The target is a muconolactone isomerase domain-containing protein from Streptomyces, and the sequence shown may be one domain of it. The site lies mainly on its strands, where acidic side chains mix with aromatic and aliphatic ones, and extends to a helix and nearby loops.

Target sequence: METPNTPDSGDEEHAVIAHFRLASDGFGDVDQRERIHEAEQAMEAATEKAGVGEVDGNEFGGGEAVVYAYGPDADALFKVLEPTLRSLPFRPAHILLRRGDSETRVDL

The binder is a nanobody, with starting sequence: QVQLQESGGGLVQAGGSLRLSCAASGSSVYFPRMGWYRQAPGKQREFVAISKILGDEYAGSVKGRFTISRDNAKNTVYLQMNSLEPEDTAVYYCNVIRRRVDYWGQGTQVTVSA

A model of the two together, with the target as the first chain:
Amino acid sequence: METPNTPDSGDEEHAVIAHFRLASDGFGDVDQRERIHEAEQAMEAATEKAGVGEVDGNEFGGGEAVVYAYGPDADALFKVLEPTLRSLPFRPAHILLRRGDSETRVDL
Amino acid sequence: QVQLQESGGGLVQAGGSLRLSCAASGSSVYFPRMGWYRQAPGKQREFVAISKILGDEYAGSVKGRFTISRDNAKNTVYLQMNSLEPEDTAVYYCNVIRRRVDYWGQGTQVTVSA
């Protein structure tokens, strides 16, 4: 039986992974987590409207927050997410743009 | 759709080691959270370890003996199990979470004899 194999279509998925240092240790306080969740919701709406991908979730721990999103083009995805990501007050902060095997860092 | 394939299980004597692997495939290839659960006969499935962006976490019963790791280029998560005890005998399942949905492998049997 022949296995489907279409490697030439460029089916790789790109990612935007945003890291923020919170002001408190651990999982952050309620207000900090709520700010991240509100930003996540805004970014989810923006990525859906622009058709560039999806926001999939977040992590908290070690005094950091992470938000991750996926799409076919990390640059197009980041362009849509960037205004919201830069509006968050948590610093230091950076973005990892993943394109298959490669990764680019952008400091906010 | 996500497909998970575990390997590396087997029979080992107490004190021995095994390394489990789980390769993930599908049209969505990025998985920020990949982990391992296990289920012994007659017991509930229990958490073993998870690899996350902000760090790895372990069940207390395996901490110090088991190590999770991953190779993102291969979409593969590993579980190195050292100092195995008969109580570690179980079917080990790979798990990934994407879009709030859990995906599970078929499981690989680990049997630790005294």

Numbering is sequential along each chain, not by an antibody scheme. Every structure is computed, and every statement about binding is inferred from those models rather than measured. Each variant is compared with the baseline, the best design up to that point, and all edits are in the binder.

With I53L, in CDR2, predicted binding is weaker. Isoleucine rests against target E59, V66 and Y68, whereas leucine keeps only the Y68 packing and a backbone hydrogen bond to E59. Isoleucine's branch near the backbone probably fits this surface better, and it stays.

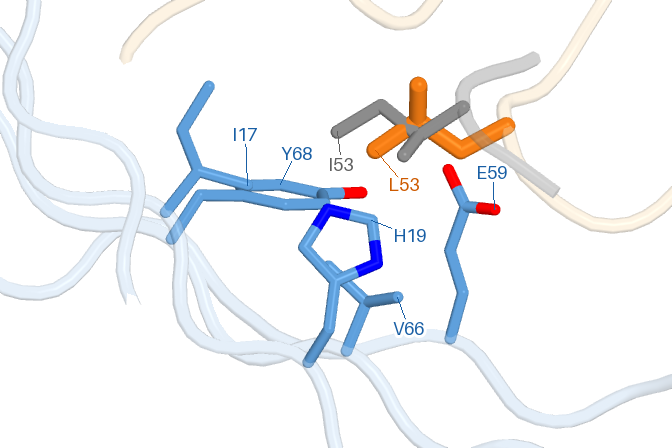
I53L is shown with target I17, E59, V66 and Y68, with the old side chain gray, the new one orange and target residues blue. Only one of the repeated predictions is pictured each time, with dashes for its possible hydrogen bonds; some don't hold up in repeat predictions, and the text doesn't count them.

Y30F, in CDR1, gives a predicted gain. Phenylalanine retains tyrosine's packing against target I17, Y70 and R98, adds A15 and Y68, and forms a backbone hydrogen bond to E13. Without the hydroxyl, the ring may settle more fully into this largely nonpolar patch. The variant becomes the baseline.

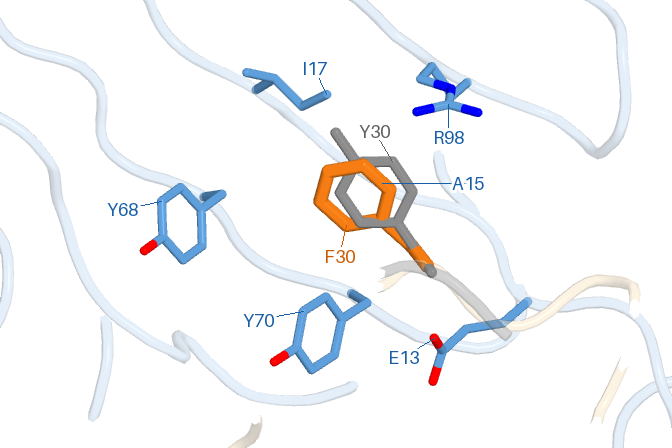
Y30F is shown with target E13, A15, I17, Y68, Y70 and R98.

R99L, in CDR3, is predicted to stabilize the complex. Arginine's salt bridges to target E13 and E54 disappear, but leucine lies against E54, D56 and Y70 and preserves the backbone hydrogen bond to D56. Binder R100 also gains a salt bridge to target E44. Close fit seems to matter more here than charge pairing, and the edit is carried forward.

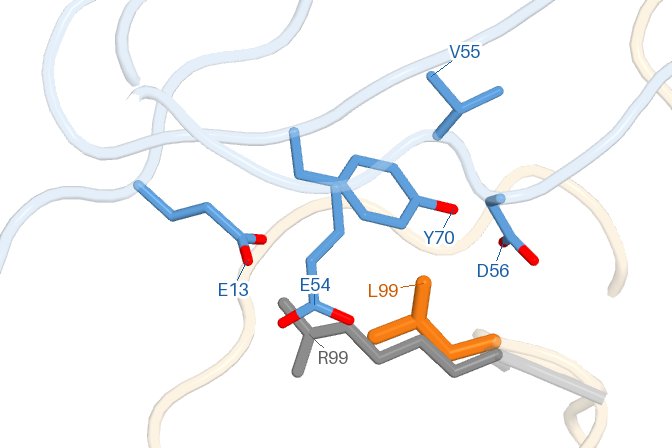
R99L is shown with target E13, E54, D56 and Y70.

L54K, in CDR2, brings a large predicted loss. Leucine hydrogen-bonds through its backbone to target E59 and nestles against E59 to G61 and E64 to V66; with lysine, the binder cannot be placed reliably. Despite the nearby glutamates, this spot appears to need nonpolar packing, and leucine remains.

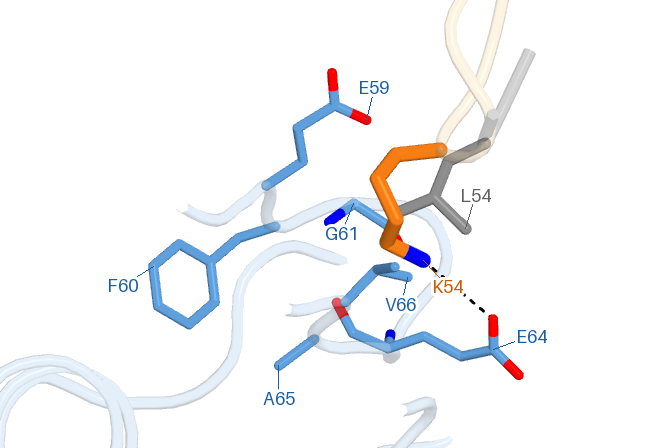
L54K is shown with target E59, F60, G61, E64 and V66.

For S28T/L99Y, in CDR1 and CDR3, predicted binding is much weaker. Serine and threonine both merely graze target E13. Tyrosine adds a hydrogen bond to E13 but gives up leucine's packing on D56. The ring may fit poorly, although the two edits cannot be separated, and neither is kept.

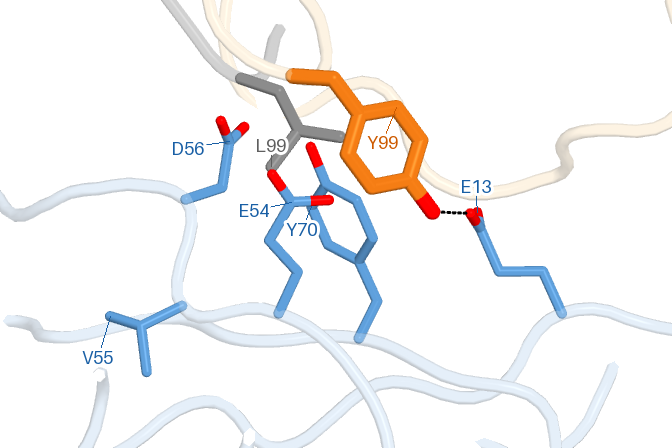
L99Y is shown with target E13, E54, D56 and Y70.

F30R is predicted to diminish binding sharply. The packing on target A15 and Y70 and the backbone bond to E13 are lost, and the new arginine sits beside target R98. Repulsion between like charges probably compounds the loss of the ring, so phenylalanine stays.

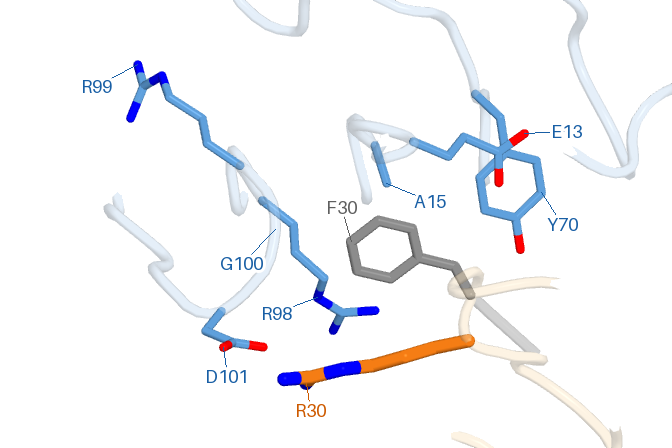
F30R is shown with target E13, A15, Y70 and R98.

R33Y, in CDR1, is predicted to destabilize the complex greatly. Arginine forms a salt bridge with target D56 and both packs against and hydrogen-bonds to Y68. Tyrosine only brushes N58, E59 and Y68, and binder I53 loses its packing on target E59. The rigid ring may disturb its neighbours, and the edit is dropped.

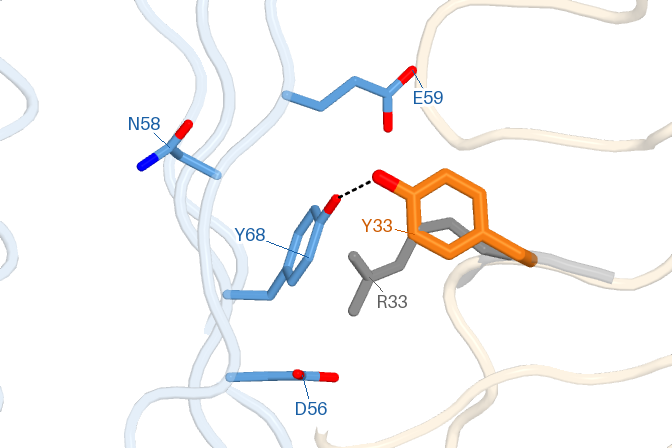
R33Y is shown with target D56, N58, E59 and Y68.

L99W produces a large predicted loss. Tryptophan still meets target E54 and Y70, but both the packing and the backbone hydrogen bond to D56 vanish. A bulky ring plausibly pushes CDR3 away from that strand, and leucine is retained.

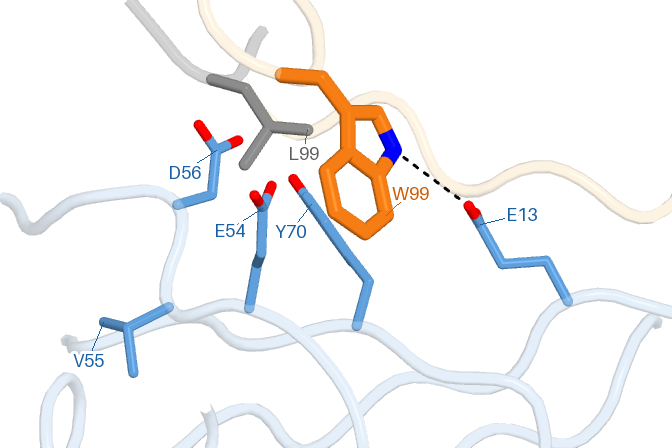
L99W is shown with target E54, D56 and Y70.

R100S, in CDR3, leaves predicted binding about the same. The salt bridge to target E44 gives way to a faint contact with D56. That bridge therefore seems to contribute little, as is common for exposed ion pairs. The baseline keeps its arginine.

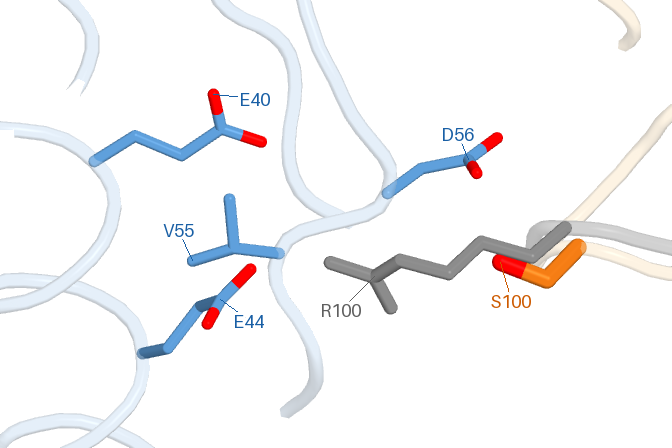
R100S is shown with target E40, E44, V55 and D56.

V29L/P32V, both in CDR1, is predicted to boost binding. Binder V29 packs on target E13 and hydrogen-bonds to it through the backbone, whereas leucine reaches target P7. V32 covers target Y68 and Y70 as proline does, and binder I53 gains contact with target I17. The loop may seat itself better, but neither edit can be credited alone. Both enter the baseline.

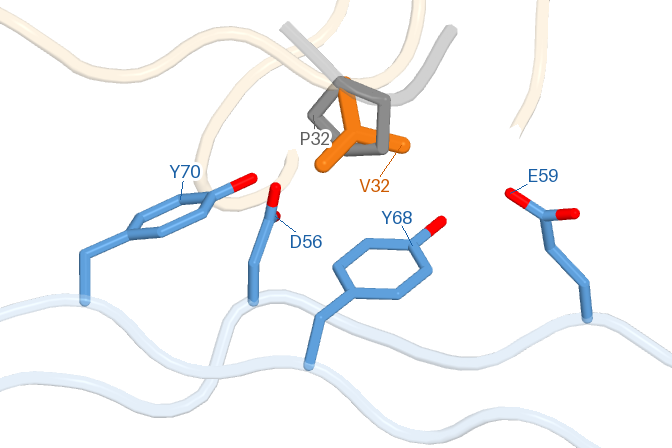
P32V is shown with target Y68 and Y70.

With S28L/R98I, in CDR1 and CDR3, predicted binding is far weaker. In the baseline, serine hydrogen-bonds to the target G10 backbone, touches E12 and pairs backbone to backbone with E13, while binder R98 forms a salt bridge with E13 and rests on Y70. The variant has no dependable modelled placement. Losing either polar side chain could be responsible, and both edits are discarded.

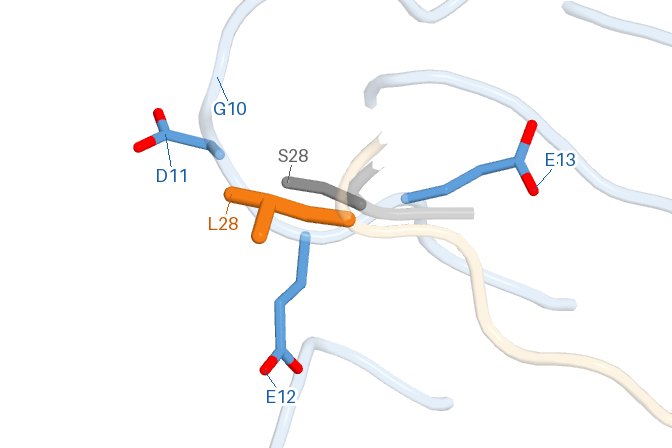
S28L is laid onto the earlier design's pose, with target G10, D11, E12 and E13.

V32W results in a large predicted loss. Tryptophan keeps valine's packing on target Y68 and Y70, reaches I17 and hydrogen-bonds to Y70. However, binder F30 leaves target I17 for E13 and H14. The large ring seems to displace a well-seated neighbour, so valine stays.

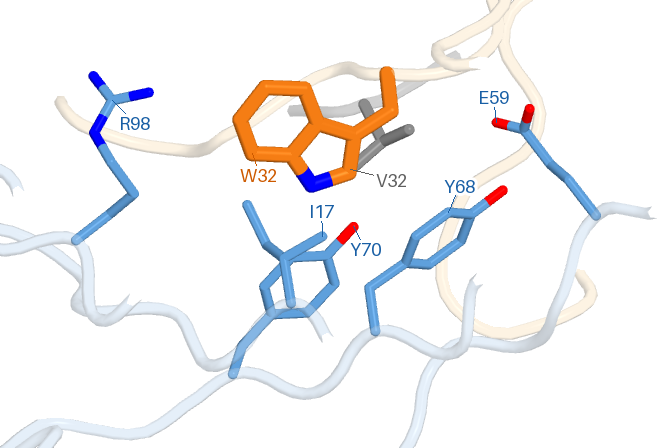
V32W is shown with target I17, Y68 and Y70.

V32K/I97R, in CDR1 and CDR3, is predicted to destabilize the complex severely. Lysine abandons target Y70 and forms a salt bridge and a hydrogen bond with D56, while binder R33 loses its bonds to D56 and Y68. Binder F30 trades target A15 for Y68. Position 97 goes from grazing target D56 to no lasting contact. Lysine may be competing with R33, though two edits leave the cause open, and neither is adopted.

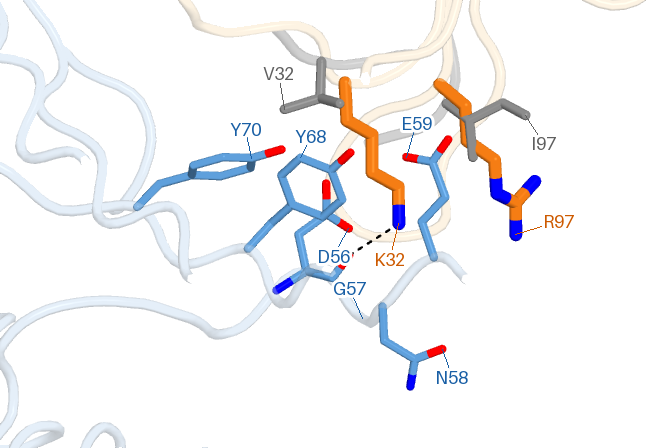
V32K/I97R is shown with target D56, Y68 and Y70.

For L29K/L54H, in CDR1 and CDR2, the predicted loss is large. Lysine leaves target P7 and only skims E13. Histidine holds the backbone bond to target E59 but loses F60, E64 and V66, and binder F30 shifts from target I17 to E13 and H14. Either polar replacement could be the cause, and both leucines remain.

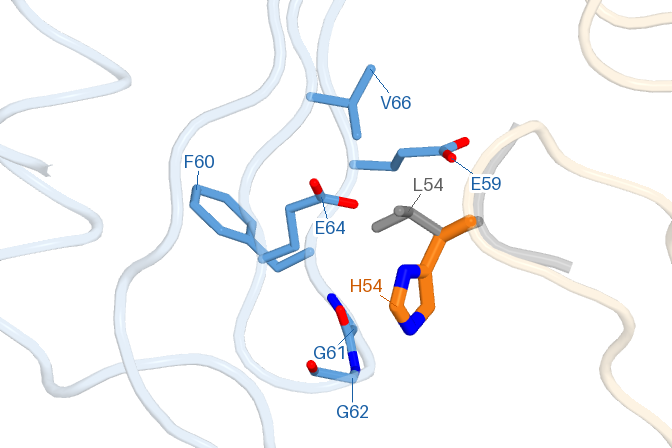
L54H is shown with target E59, F60, G61, E64 and V66.

I97R alone has no appreciable effect on predicted binding. Arginine, like isoleucine, scarcely reaches target D56. This points to V32K as the likely source of the earlier paired loss. The baseline is unchanged.

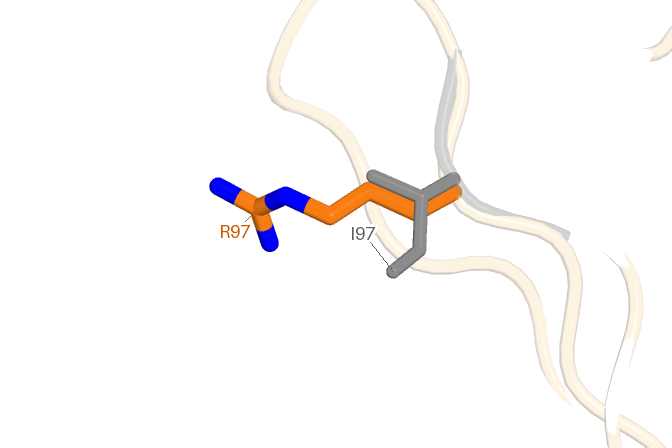
I97R is shown, with no target residue close enough to be drawn.

R98P is predicted to diminish binding greatly. Without arginine's salt bridge to target E13 and its packing on Y70, no trustworthy arrangement of the complex emerges. Proline also constrains the backbone, so the cause could be lost contacts or a distorted CDR3. Arginine is kept.

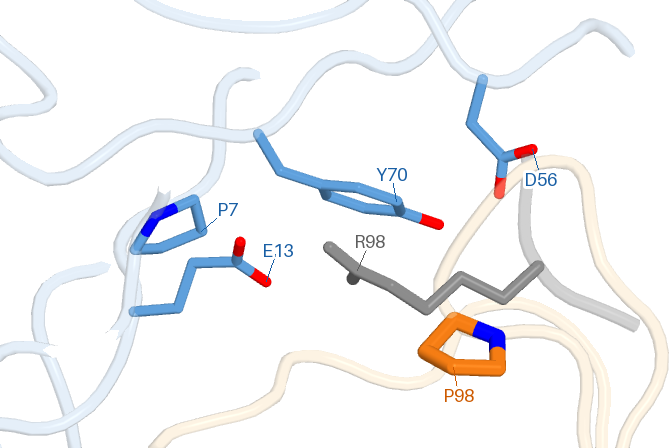
R98P is laid onto the earlier design's pose, with target P7, E13, D56 and Y70.

Predicted binding is much weaker with R33V/L99E. The edits replace residues that together hold target E54, D56, Y68 and Y70, and the binder's position becomes uncertain. Glutamate would plausibly be repelled by E54 and D56, but its effect is not isolated. Neither edit is retained.

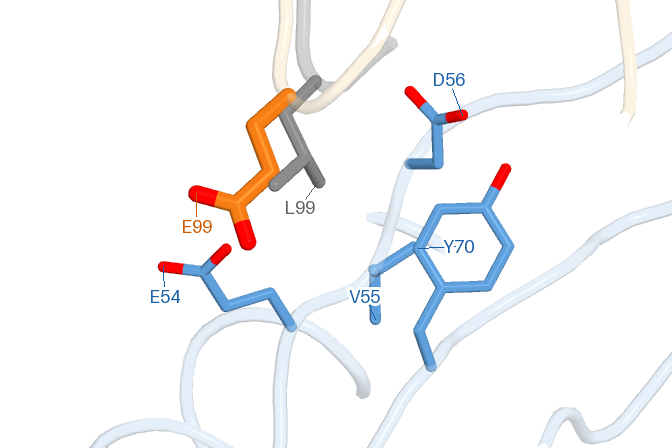
L99E is laid onto the earlier design's pose, with target E54, D56 and Y70.

R33L leaves predicted binding essentially unchanged. The salt bridge to target D56 and hydrogen bond to Y68 disappear, and leucine only lightly meets E59 and Y68, while binder S28 gains a hydrogen bond to the target D11 backbone. Arginine's bonds thus appear dispensable, suggesting that the loss with tyrosine reflects shape more than missing charge. The baseline stands.

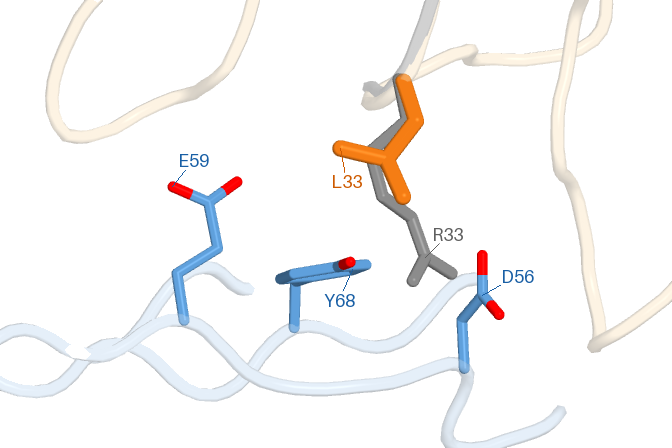
R33L is shown with target D56, E59 and Y68.

The best design overall carries V29L/Y30F/P32V/R99L. Its predicted binding is much stronger than that of the start, and its interface is modelled with confidence.

Final sequence: QVQLQESGGGLVQAGGSLRLSCAASGSSLFFVRMGWYRQAPGKQREFVAISKILGDEYAGSVKGRFTISRDNAKNTVYLQMNSLEPEDTAVYYCNVIRLRVDYWGQGTQVTVSA

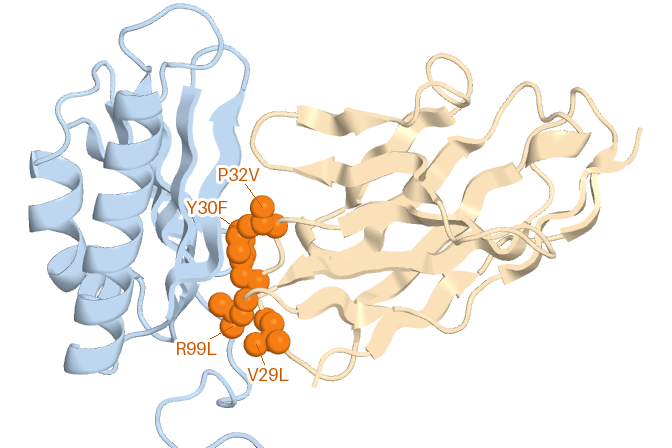
The final complex is shown with the target pale blue, the binder pale orange and side chains that differ from the start as orange spheres.

The predictions favor closely fitted nonpolar side chains on this target, despite its many acidic residues. In CDR1, they favor phenylalanine at position 30 over target A15, I17 and Y70, with a compact residue at 32 against Y68 and Y70; valine there is supported only together with leucine at 29. In CDR2, isoleucine at 53 and leucine at 54 cover target V66 and its surroundings, with backbone hydrogen bonds to E59. In CDR3, leucine at 99 lies against target E54, D56 and Y70. Binder R98, paired with target E13, is the charged residue most worth preserving, whereas positions 33, 97 and 100 tolerate some change. The predictions disfavor positive charge at 30, 54 and probably 32, large rings at 32, 33 and 99, and proline at 98.